The target is a prolyl 4-hydroxylase alpha subunit Fe(2+) 2OG dioxygenase domain-containing protein.

Target sequence: MIYVTDNFLPEQDFKKLQDYCYSNDFKIHDTGEKEFLVLPTPKELLPQLKQQGLEISLSFIRKAHKDFDTDLRIHCDSIINGKQTVMASVLYINKAEGVTQNGTRFYNHKIYGPKLEADDPKIFDDLISNHSEIKENWEPTDKVYSKPNRLLVYDALKFHSKWPQVIEEGERMVLVTFYTDK

Starting minibinder sequence: MKKLSVEEWIERIEEVVGELSEENIEKIEKALKELQESDDNLGRMVSFTKNGRSVLLFIYPDGFFQIAILQ

Predicted complex (target, then binder):
């Protein structure tokens, strides 16, 4: 499932979110393999980010540019705190001006299809180890363009990446939220 | 009004992720000090490793936190 809501936050709240992101330094989160630029999600936004029947497992703000968050991997969202992520959302933050066109792209894997059908550790390991950066295994499908205050919500097991995978000009700021069953 | 002690913060976090090393407790304590000394009502991020896994923690002035053990 992929769906998009424009003008998601009330304009006053969205402007406040933009001001927060543009006026604060993002902090480096280092996984040992990759470095990400992160800001905490403002707590007052969490009620507005809820999805009916689901629980938020994690929410934070992520920045990408050519020198950081250069992850080229096509992936699906996985286990957080021992629970499988069921849905995820992306709220696009950037102002319209001076931002290279970007968004989120979805893919079919030529063997495994449009999403991971089972949480099989062997299939997951195979995808991460052997397929994630091999272009010949993937067919691009849906693409969602960035737009200020646009919320993208999708099935967390669908294969996806940021688009473009490398941000050559400017910066891409998104508020990401991950959801689990109760 | 209500202020959680450092010990109360650590206890609540450990209920989710299990026992923390002294090194990781020190990282959290540093962030708690910054949080308690600030008037901006903003969260703070703490990043560390536990049992070979990356952990991302966000702490907030009112005692709320988010914590994720990541793959």
């Amino acid at each position: 499932m992929i769906y998009v809501t424009d003008n998601f936050l009330p304009e006053q709240d969205f402007k406040k979110l933009q001001d927060y992101c543009y006026s604060n330094d993002f902090k480096i989160h280092d996984t040992g393999e990759k470095e990400f630029l992160v800001l905490p999600t403002p707590k007052e936004l969490l009620p507005q980010l809820k999805q009916q029947g689901l629980e938020i497992s994690l929410s934070f703000i992520r920045k990408a540019h050519k020198d950081f968050d250069t992850d080229l991997r096509i992936h699906c969202d996985s286990i957080i705190n021992g629970k499988q992520t069921v849905m995820a959302s992306v709220l696009y933050i950037n102002k319209a001006e001076g931002v290279t066109q970007n968004g989120t792209r979805f893919y079919n894997h030529k063997i495994y299809g449009p999403k991971l059908e089972a949480d099989d550790p062997k299939i997951f390991d195979d995808l991460i180890s052997n397929h994630s950066e091999i272009k010949e295994n993937w067919e691009p499908t849906d693409k969602v363009y960035s737009k200020p205050n646009r919320l993208l919500v999708y099935d967390a097991l669908k294969f996806h990446s940021k688009w473009p995978q490398v941000i050559e000009e400017g910066e891409r700021m998104v508020l990401v939220t991950f959801y689990t069953d109760k | 009004m209500k202020k959680l002690s450092v010990e109360e913060w650590i206890e609540r976090i450990e209920e989710v992720v299990g026992e923390l090393s002294e090194e990781n407790i020190e990282k959290i304590e540093k962030a708690l000090k910054e949080l308690q000394e600030s008037d901006d009502n903003l969260g703070r991020m703490v990043s560390f490793t536990k049992n070979g896994r990356s952990v991302l923690l966000f702490i907030y002035p009112d005692g709320f936190f988010q914590i994720a053990i990541l793959q």

All the structures and binding outcomes here come from computation, and none has been measured.

Is L56->F predicted to hurt binding? L56, on the binder's second strand, rests against the target's H29 and F60.

Result: No, predicted binding is essentially unchanged, so the starting design remains the current lead. The phenylalanine keeps both partners and also reaches the target's F36 and L58. Elsewhere, binder L70 meets target I80, and binder Q71 forms a backbone hydrogen bond with target I79. The site seems to have room for a ring, though the extra contacts bring no clear benefit.

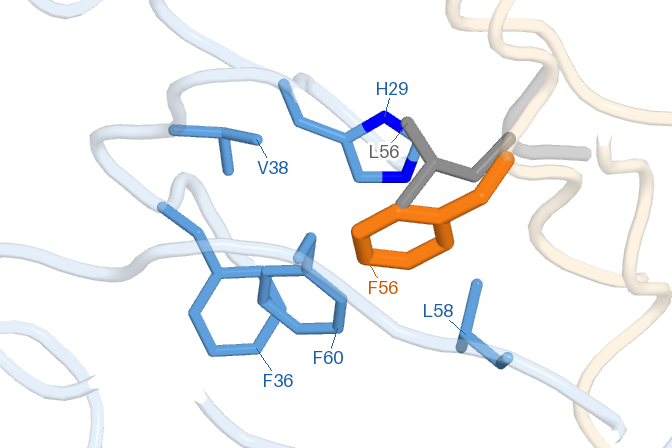
L56->F among target residues H29, F36, L58 and F60, with the old side chain gray, the new one orange and the target's residues blue. Dashes in these pictures mark polar contacts in a single prediction; a bond that most other predictions lack is treated as absent in the text.

Is the F64->K variant predicted to be the better binder? F64, on the binder's third strand, lies against K43 and L46 in a target helix.

Result: No, it is predicted to be far worse, and it cannot be placed reliably on the target. Lysine probably gives up a broad hydrophobic contact while bringing a positive charge close to the target's own lysine.

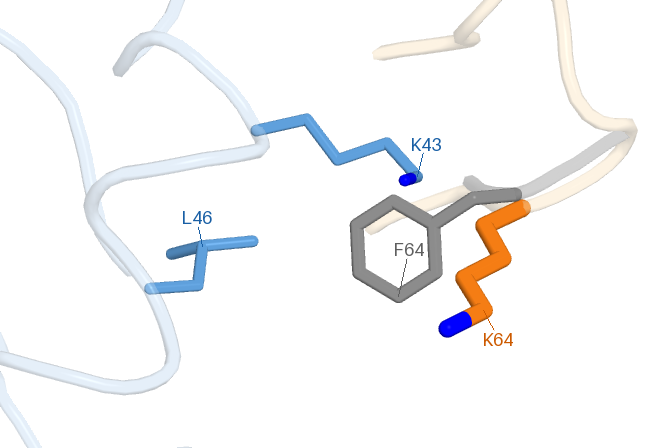
F64->K beside target residues K43 and L46.

Is A68->L worth synthesizing if the goal is tighter binding? The small A68, also on the third strand, touches the target's L58.

Result: No, it is expected to bind worse. The modelled complex is too uncertain to read contacts from, but a spot that fits a methyl group may simply lack room for leucine.

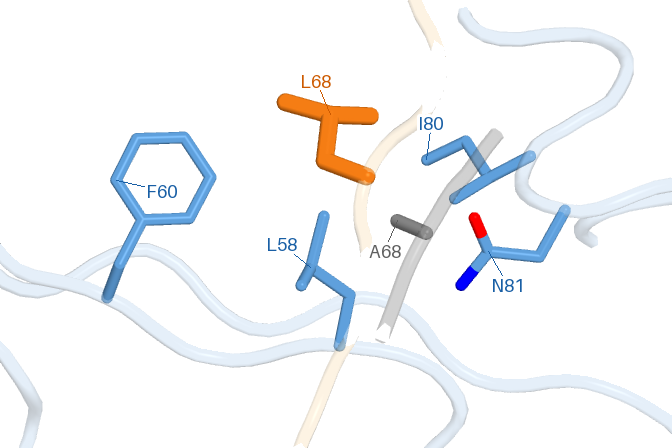
A68->L near target residues L58, F60, I80 and N81.

If R44->F/Y60->W were built, would it beat the current lead? R44, on the binder's first strand, only grazes the target's P40. Y60, on the second, hydrogen-bonds to the backbone of target T41 and leans on K43.

Result: Probably not; it is predicted to fall short. F44 merely brushes the target's K27 and P40, while W60 lies against P40 and K43 without the hydrogen bond. Binder L70 gains contact with target I80, but binder D62 no longer nestles against K43. The missing hydrogen bond is a plausible cause, although this step cannot separate the mutations.

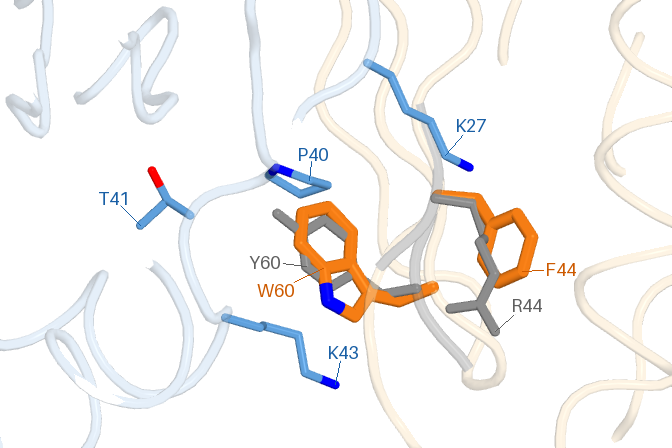
R44->F/Y60->W with target residues K27, P40, T41 and K43.

How does predicted binding shift, if at all, with F64->V? This puts a small, branched hydrophobe where the binder's ring spans the target's K43 and L46.

Result: It shifts downward. Valine still touches K43 but loses L46. Being hydrophobic is apparently not enough here, and the side chain also needs reach.

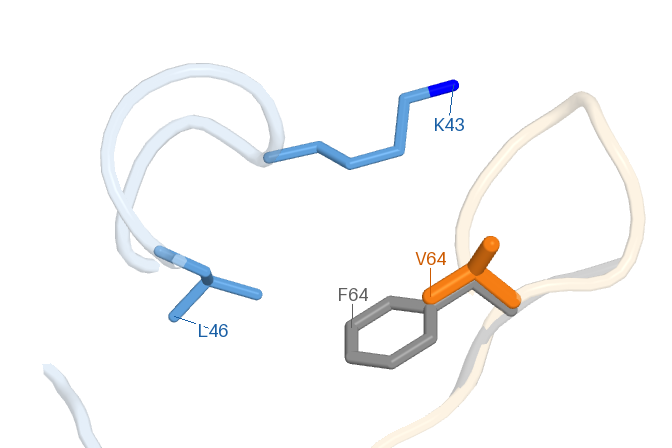
F64->V next to target residues K43 and L46.

How does Y60->H compare with the current lead? The binder's tyrosine sets its ring against target K43 and makes a hydrogen bond to the T41 backbone.

Result: It is predicted to underperform by a wide margin, with no dependable binding arrangement. Histidine can form hydrogen bonds too, but it is shorter and more polar, so it may neither reach T41 nor cover K43 as well.

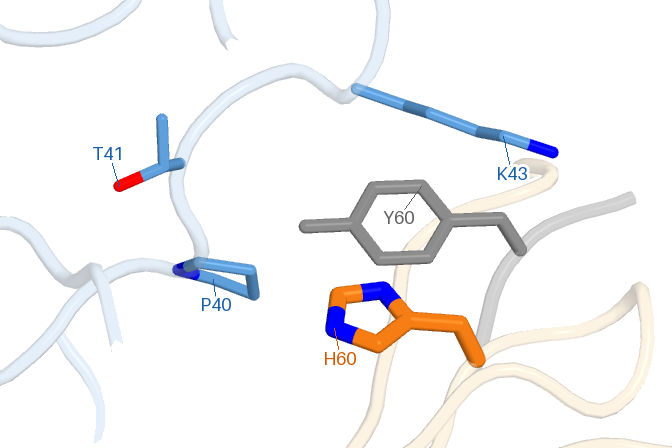
Y60->H near target residues P40, T41 and K43.

Is L56->E/A68->M expected to hurt binding? The binder's L56 contacts target H29 and F60, and its A68 contacts target L58.

Result: Yes, predicted binding suffers badly, and the binder's position becomes uncertain. Glutamate brings a charge to a largely hydrophobic patch, while methionine adds bulk where leucine has already fared poorly. Either or both could be responsible.

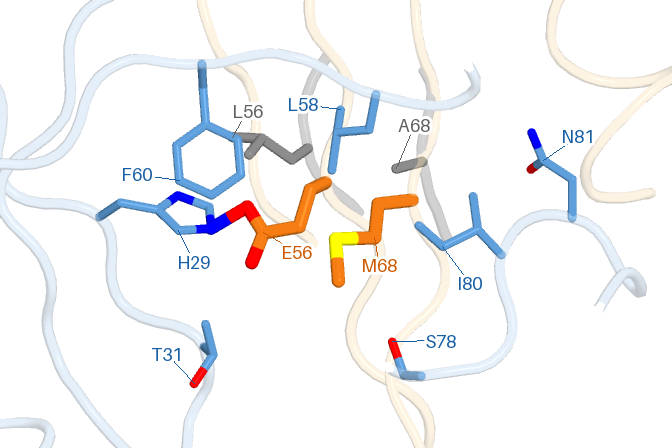
L56->E/A68->M with target residues H29, L58, F60 and I80.

Does F64->L/L70->Y come out as the better binder in the prediction? Binder F64 covers target K43 and L46. L70, farther along the third strand, has only glancing contact with target H29, L58 and I80.

Result: No, it is predicted to be worse, and no trustworthy complex emerges. Losing the ring at binder position 64 would fit the earlier steps, but the tyrosine's share in the outcome is unknown.

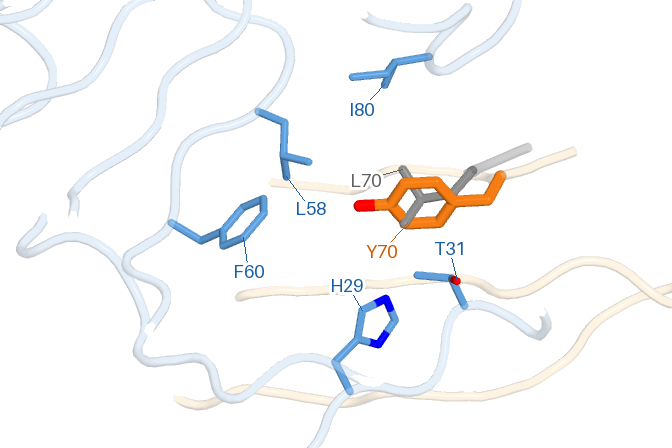
L70->Y, one mutation of the pair, near target residues H29, L58 and I80.

Would Y60->W alone be worth making for tighter binding? It replaces the tyrosine that touches target K43 and bonds to the T41 backbone, this time leaving binder R44 in place.

Result: No, it is expected to bind worse. Tryptophan keeps the K43 contact but makes no bond to T41, and binder Q66 loses its hydrogen bond to the backbone of target S59. Taken with the histidine variant, this suggests that the position needs tyrosine's particular pairing of a ring and a well-placed hydroxyl.

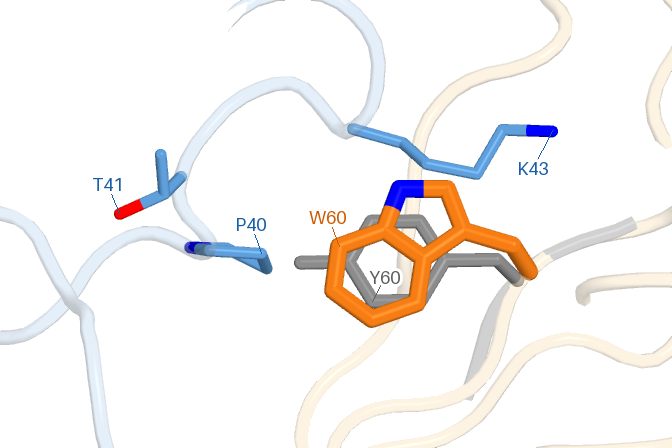
Y60->W beside target residues P40, T41 and K43.

Would an F64->D variant beat the current lead? The mutation puts a negative charge in place of the binder ring that rests on target K43 and L46.

Result: Probably not; its predicted binding falls short. Aspartate touches K43 and forms a salt bridge with it, but the L46 contact disappears, as does the hydrogen bond from binder Y60 to target T41. An exposed charge pair seems a poor trade for the ring's hydrophobic coverage, perhaps especially since binder D62 already pairs with K43 in the current lead.

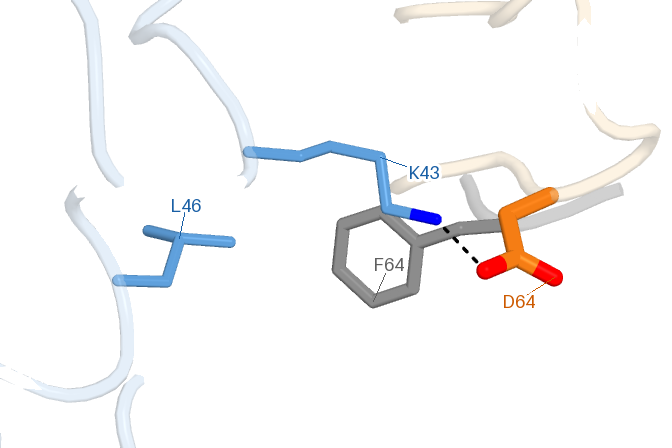
F64->D with target residues K43 and L46.

Which way, if any, does L70->F move predicted binding? The leucine on the binder's third strand only skims target H29, L58 and I80.

Result: It moves upward, and this variant becomes the current lead. Phenylalanine makes firm contact with the target's L58 and I80. The larger ring probably fills a hydrophobic gap that leucine leaves partly open.

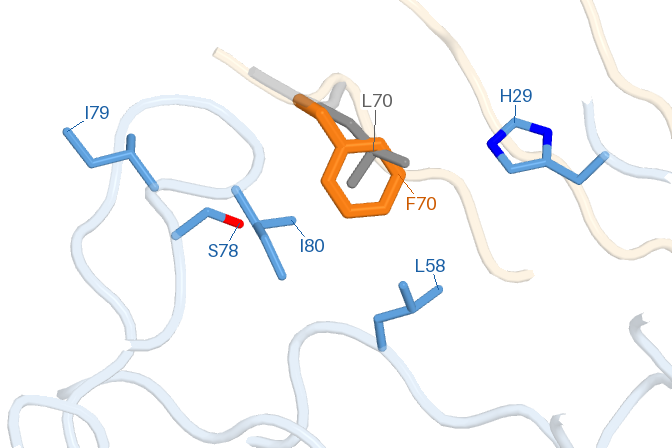
L70->F among target residues H29, L58, I79 and I80.

How does M45->I measure up against the current lead, which now carries F70? M45, on the binder's first strand, lies along K27 and H29 of a target strand.

Result: It is predicted to underperform. Isoleucine keeps the target's K27, loses H29 and picks up V38, L39 and P40, while binder F58 loses its own contact with V38. Branching close to the backbone may crowd that neighboring ring in a way that slender, flexible methionine does not.

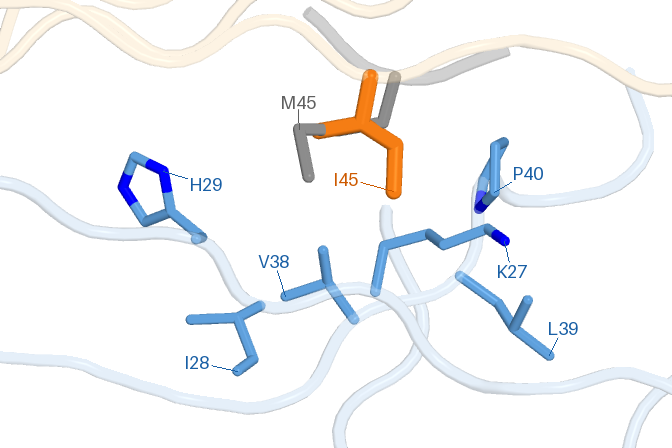
M45->I with target residues K27, H29, V38, L39 and P40.

Does F58->V/F64->D hurt binding in the prediction? Binder F58, on the second strand, sits in a hydrophobic patch formed by target V38, P40, L58 and F60. Binder F64 covers target K43 and L46.

Result: Yes, predicted binding drops sharply. V58 only brushes the target's P40, L58 and S59, and D64 again forms a salt bridge with K43 while missing L46. Binder M45 leaves target K27 for V38, L39 and P40. F64->D alone costs less on the starting design, which suggests that emptying the hydrophobic patch adds to the damage, though F58->V is not tested separately.

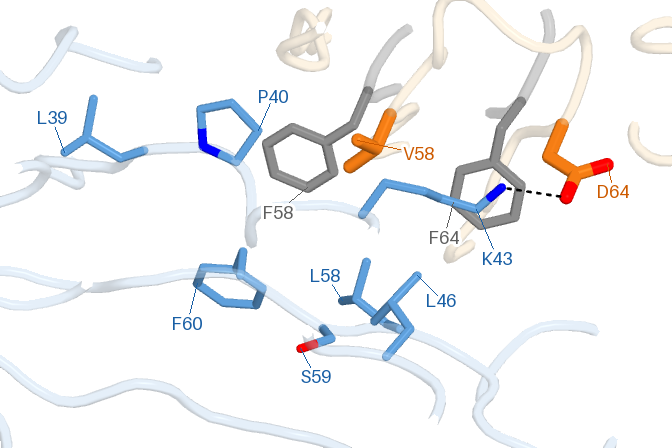
F58->V/F64->D with target residues P40, K43, L46, L58 and F60.

Is S54->P predicted to make a better binder? S54, on the binder's second strand, hydrogen-bonds to target H29 and touches T31.

Result: Yes, it is predicted to be better, and it joins F70 in the current lead. Proline keeps the T31 contact and gives up the hydrogen bond, so the contacts do not explain the gain. One possibility is that its rigid ring steadies the local backbone in a shape that suits the target.

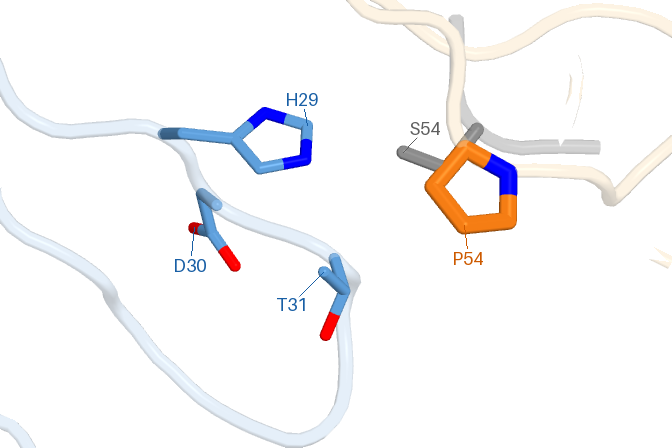
S54->P beside target residues H29, D30 and T31.

Is S47->I worth synthesizing in pursuit of tighter binding? This serine, on the binder's first strand, sits against target H29 and hydrogen-bonds to it.

Result: No, it is expected to bind much worse, and the modelled complex is unreliable. Isoleucine removes the hydroxyl and adds bulk, either of which could upset the fit. With serine gone from binder position 54, this hydrogen bond to H29 may be hard to spare.

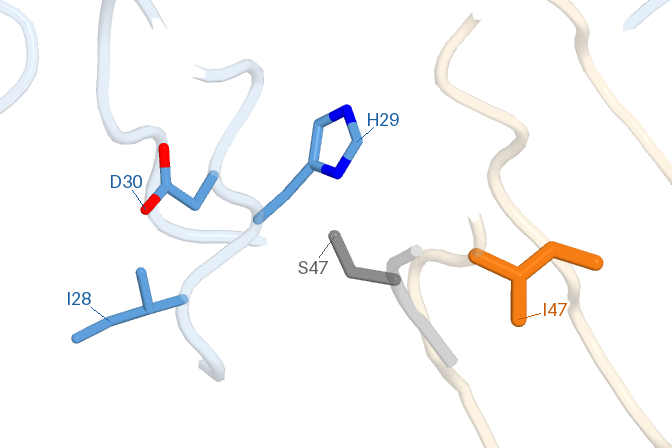
S47->I, laid onto the earlier design's pose, near target residues I28, H29 and D30.

Built as a pair, would L42->Y/I67->V beat the current lead? L42, in a binder loop, touches Y20 on a target helix. I67, on the third strand, hydrogen-bonds through its backbone to target N81.

Result: Most likely, yes; predicted binding improves, and both mutations enter the current lead. Y42 still contacts Y20, and V67 keeps the backbone bond. Binder V16, on the first helix, and binder I69 now also press against N81. Two aromatic rings may pair more favorably, or the smaller valine may let the binder settle around N81, but neither mutation can be credited alone.

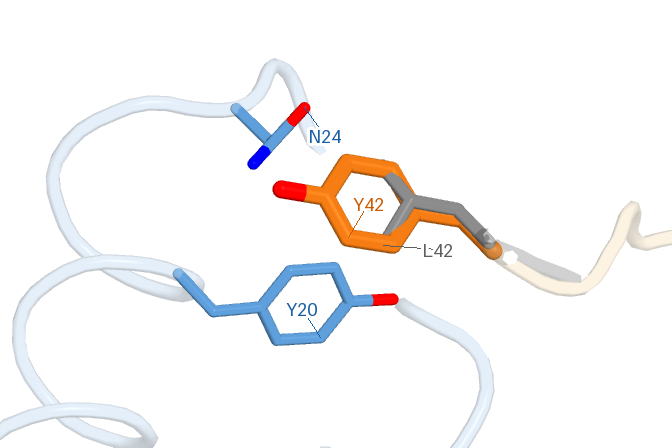
L42->Y, one mutation of the pair, with target residues Y20 and N24.

What happens to predicted binding with M45->I/V55->Y? In the current lead, binder M45 rests on target K27, and V55, on the second strand, hardly meets target H29.

Result: It shifts far downward. I45 again contacts the target's K27, V38, L39 and P40, while Y55 stays at the fringe of H29. Binder F58 loses target V38, binder L56 loses F60, and binder V16 loses N81. The isoleucine seems to repeat its earlier disturbance. The steeper fall could reflect the tyrosine or the changes made to the lead since then.

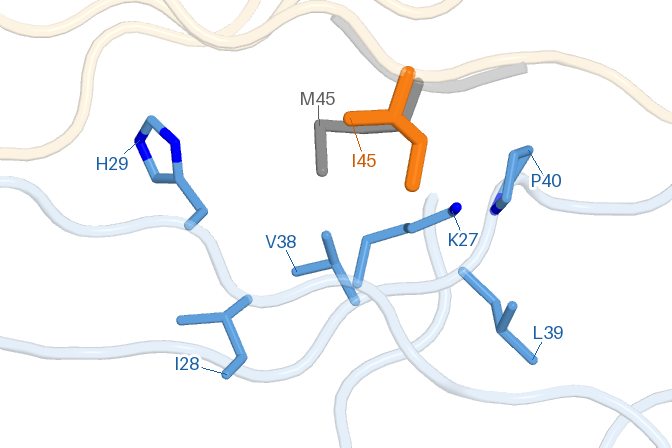
M45->I, one mutation of the pair, among target residues K27, V38, L39 and P40.

How does G43->M fare against the current lead? G43 follows Y42 in the binder's loop and makes only faint contact with target P40.

Result: It is predicted to underperform badly and is not kept. Methionine reaches the target's Y20 and P40, and binder M45 gains V38, but binder Y42 loses its contact with Y20. The new side chain may displace the tyrosine, or the loop may need a backbone shape that glycine adopts most easily.

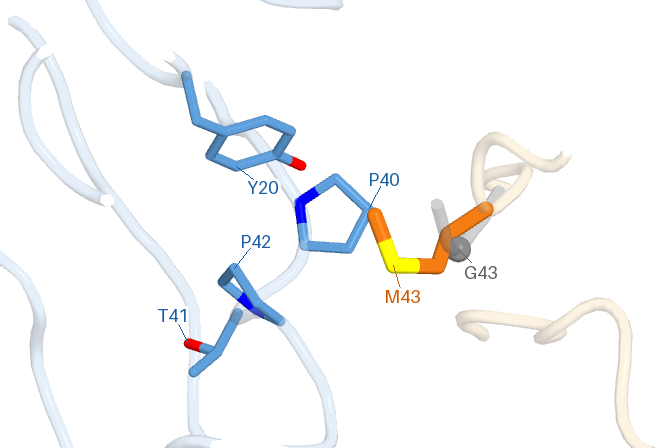
G43->M near target residues Y20, P40 and T41.

The best design overall carries L42->Y/S54->P/I67->V/L70->F. It is predicted to bind far better than the starting design, and its interface is modelled with confidence.

Final sequence: MKKLSVEEWIERIEEVVGELSEENIEKIEKALKELQESDDNYGRMVSFTKNGRPVLLFIYPDGFFQVAIFQ

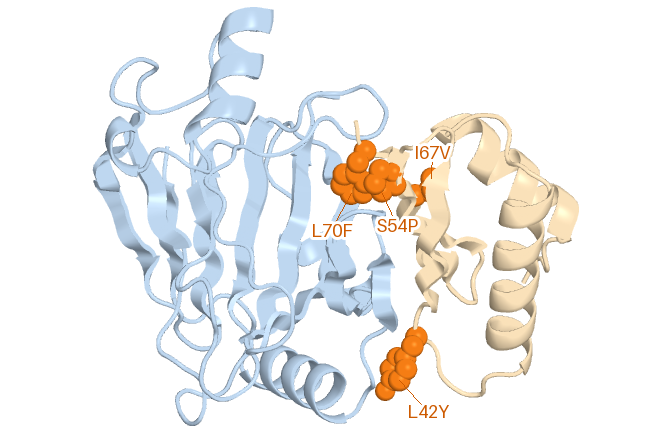
The whole final complex, with the target pale blue, the binder pale orange and the side chains that differ from the start shown as orange spheres.

For this target, the predictions favor hydrophobic side chains of carefully matched size along the binder's strands. Binder F58 covers the target's V38, P40, L58 and F60, binder F70 fills the space by L58 and I80, and binder F64 spans K43 and L46. Around these rings, the binder does well with leucine or phenylalanine at 56, a small alanine at 68 and an unbranched methionine at 45.

The favored designs also keep particular polar contacts. Binder Y60 bonds to the backbone of target T41, binder S47 bonds to H29 and the D30 backbone, and binder D62 pairs with K43. On the third strand and just beyond it, binder Q66 bonds to the backbone of target S59, while the backbones of V67, I69 and Q71 hold the target loop at N81 and I79. The predictions also favor proline at binder position 54, glycine at 43, and Y42 together with V67.

They argue against replacing binder F64 with a charged or smaller residue, swapping Y60 for histidine or tryptophan, and adding bulk at 43, 47 or 68. Shrinking F58 and charging position 56 also look risky, though each is tried only alongside another mutation. Extra contacts appear to help when they fill an open gap, and to hurt when they push an established neighbor off the target.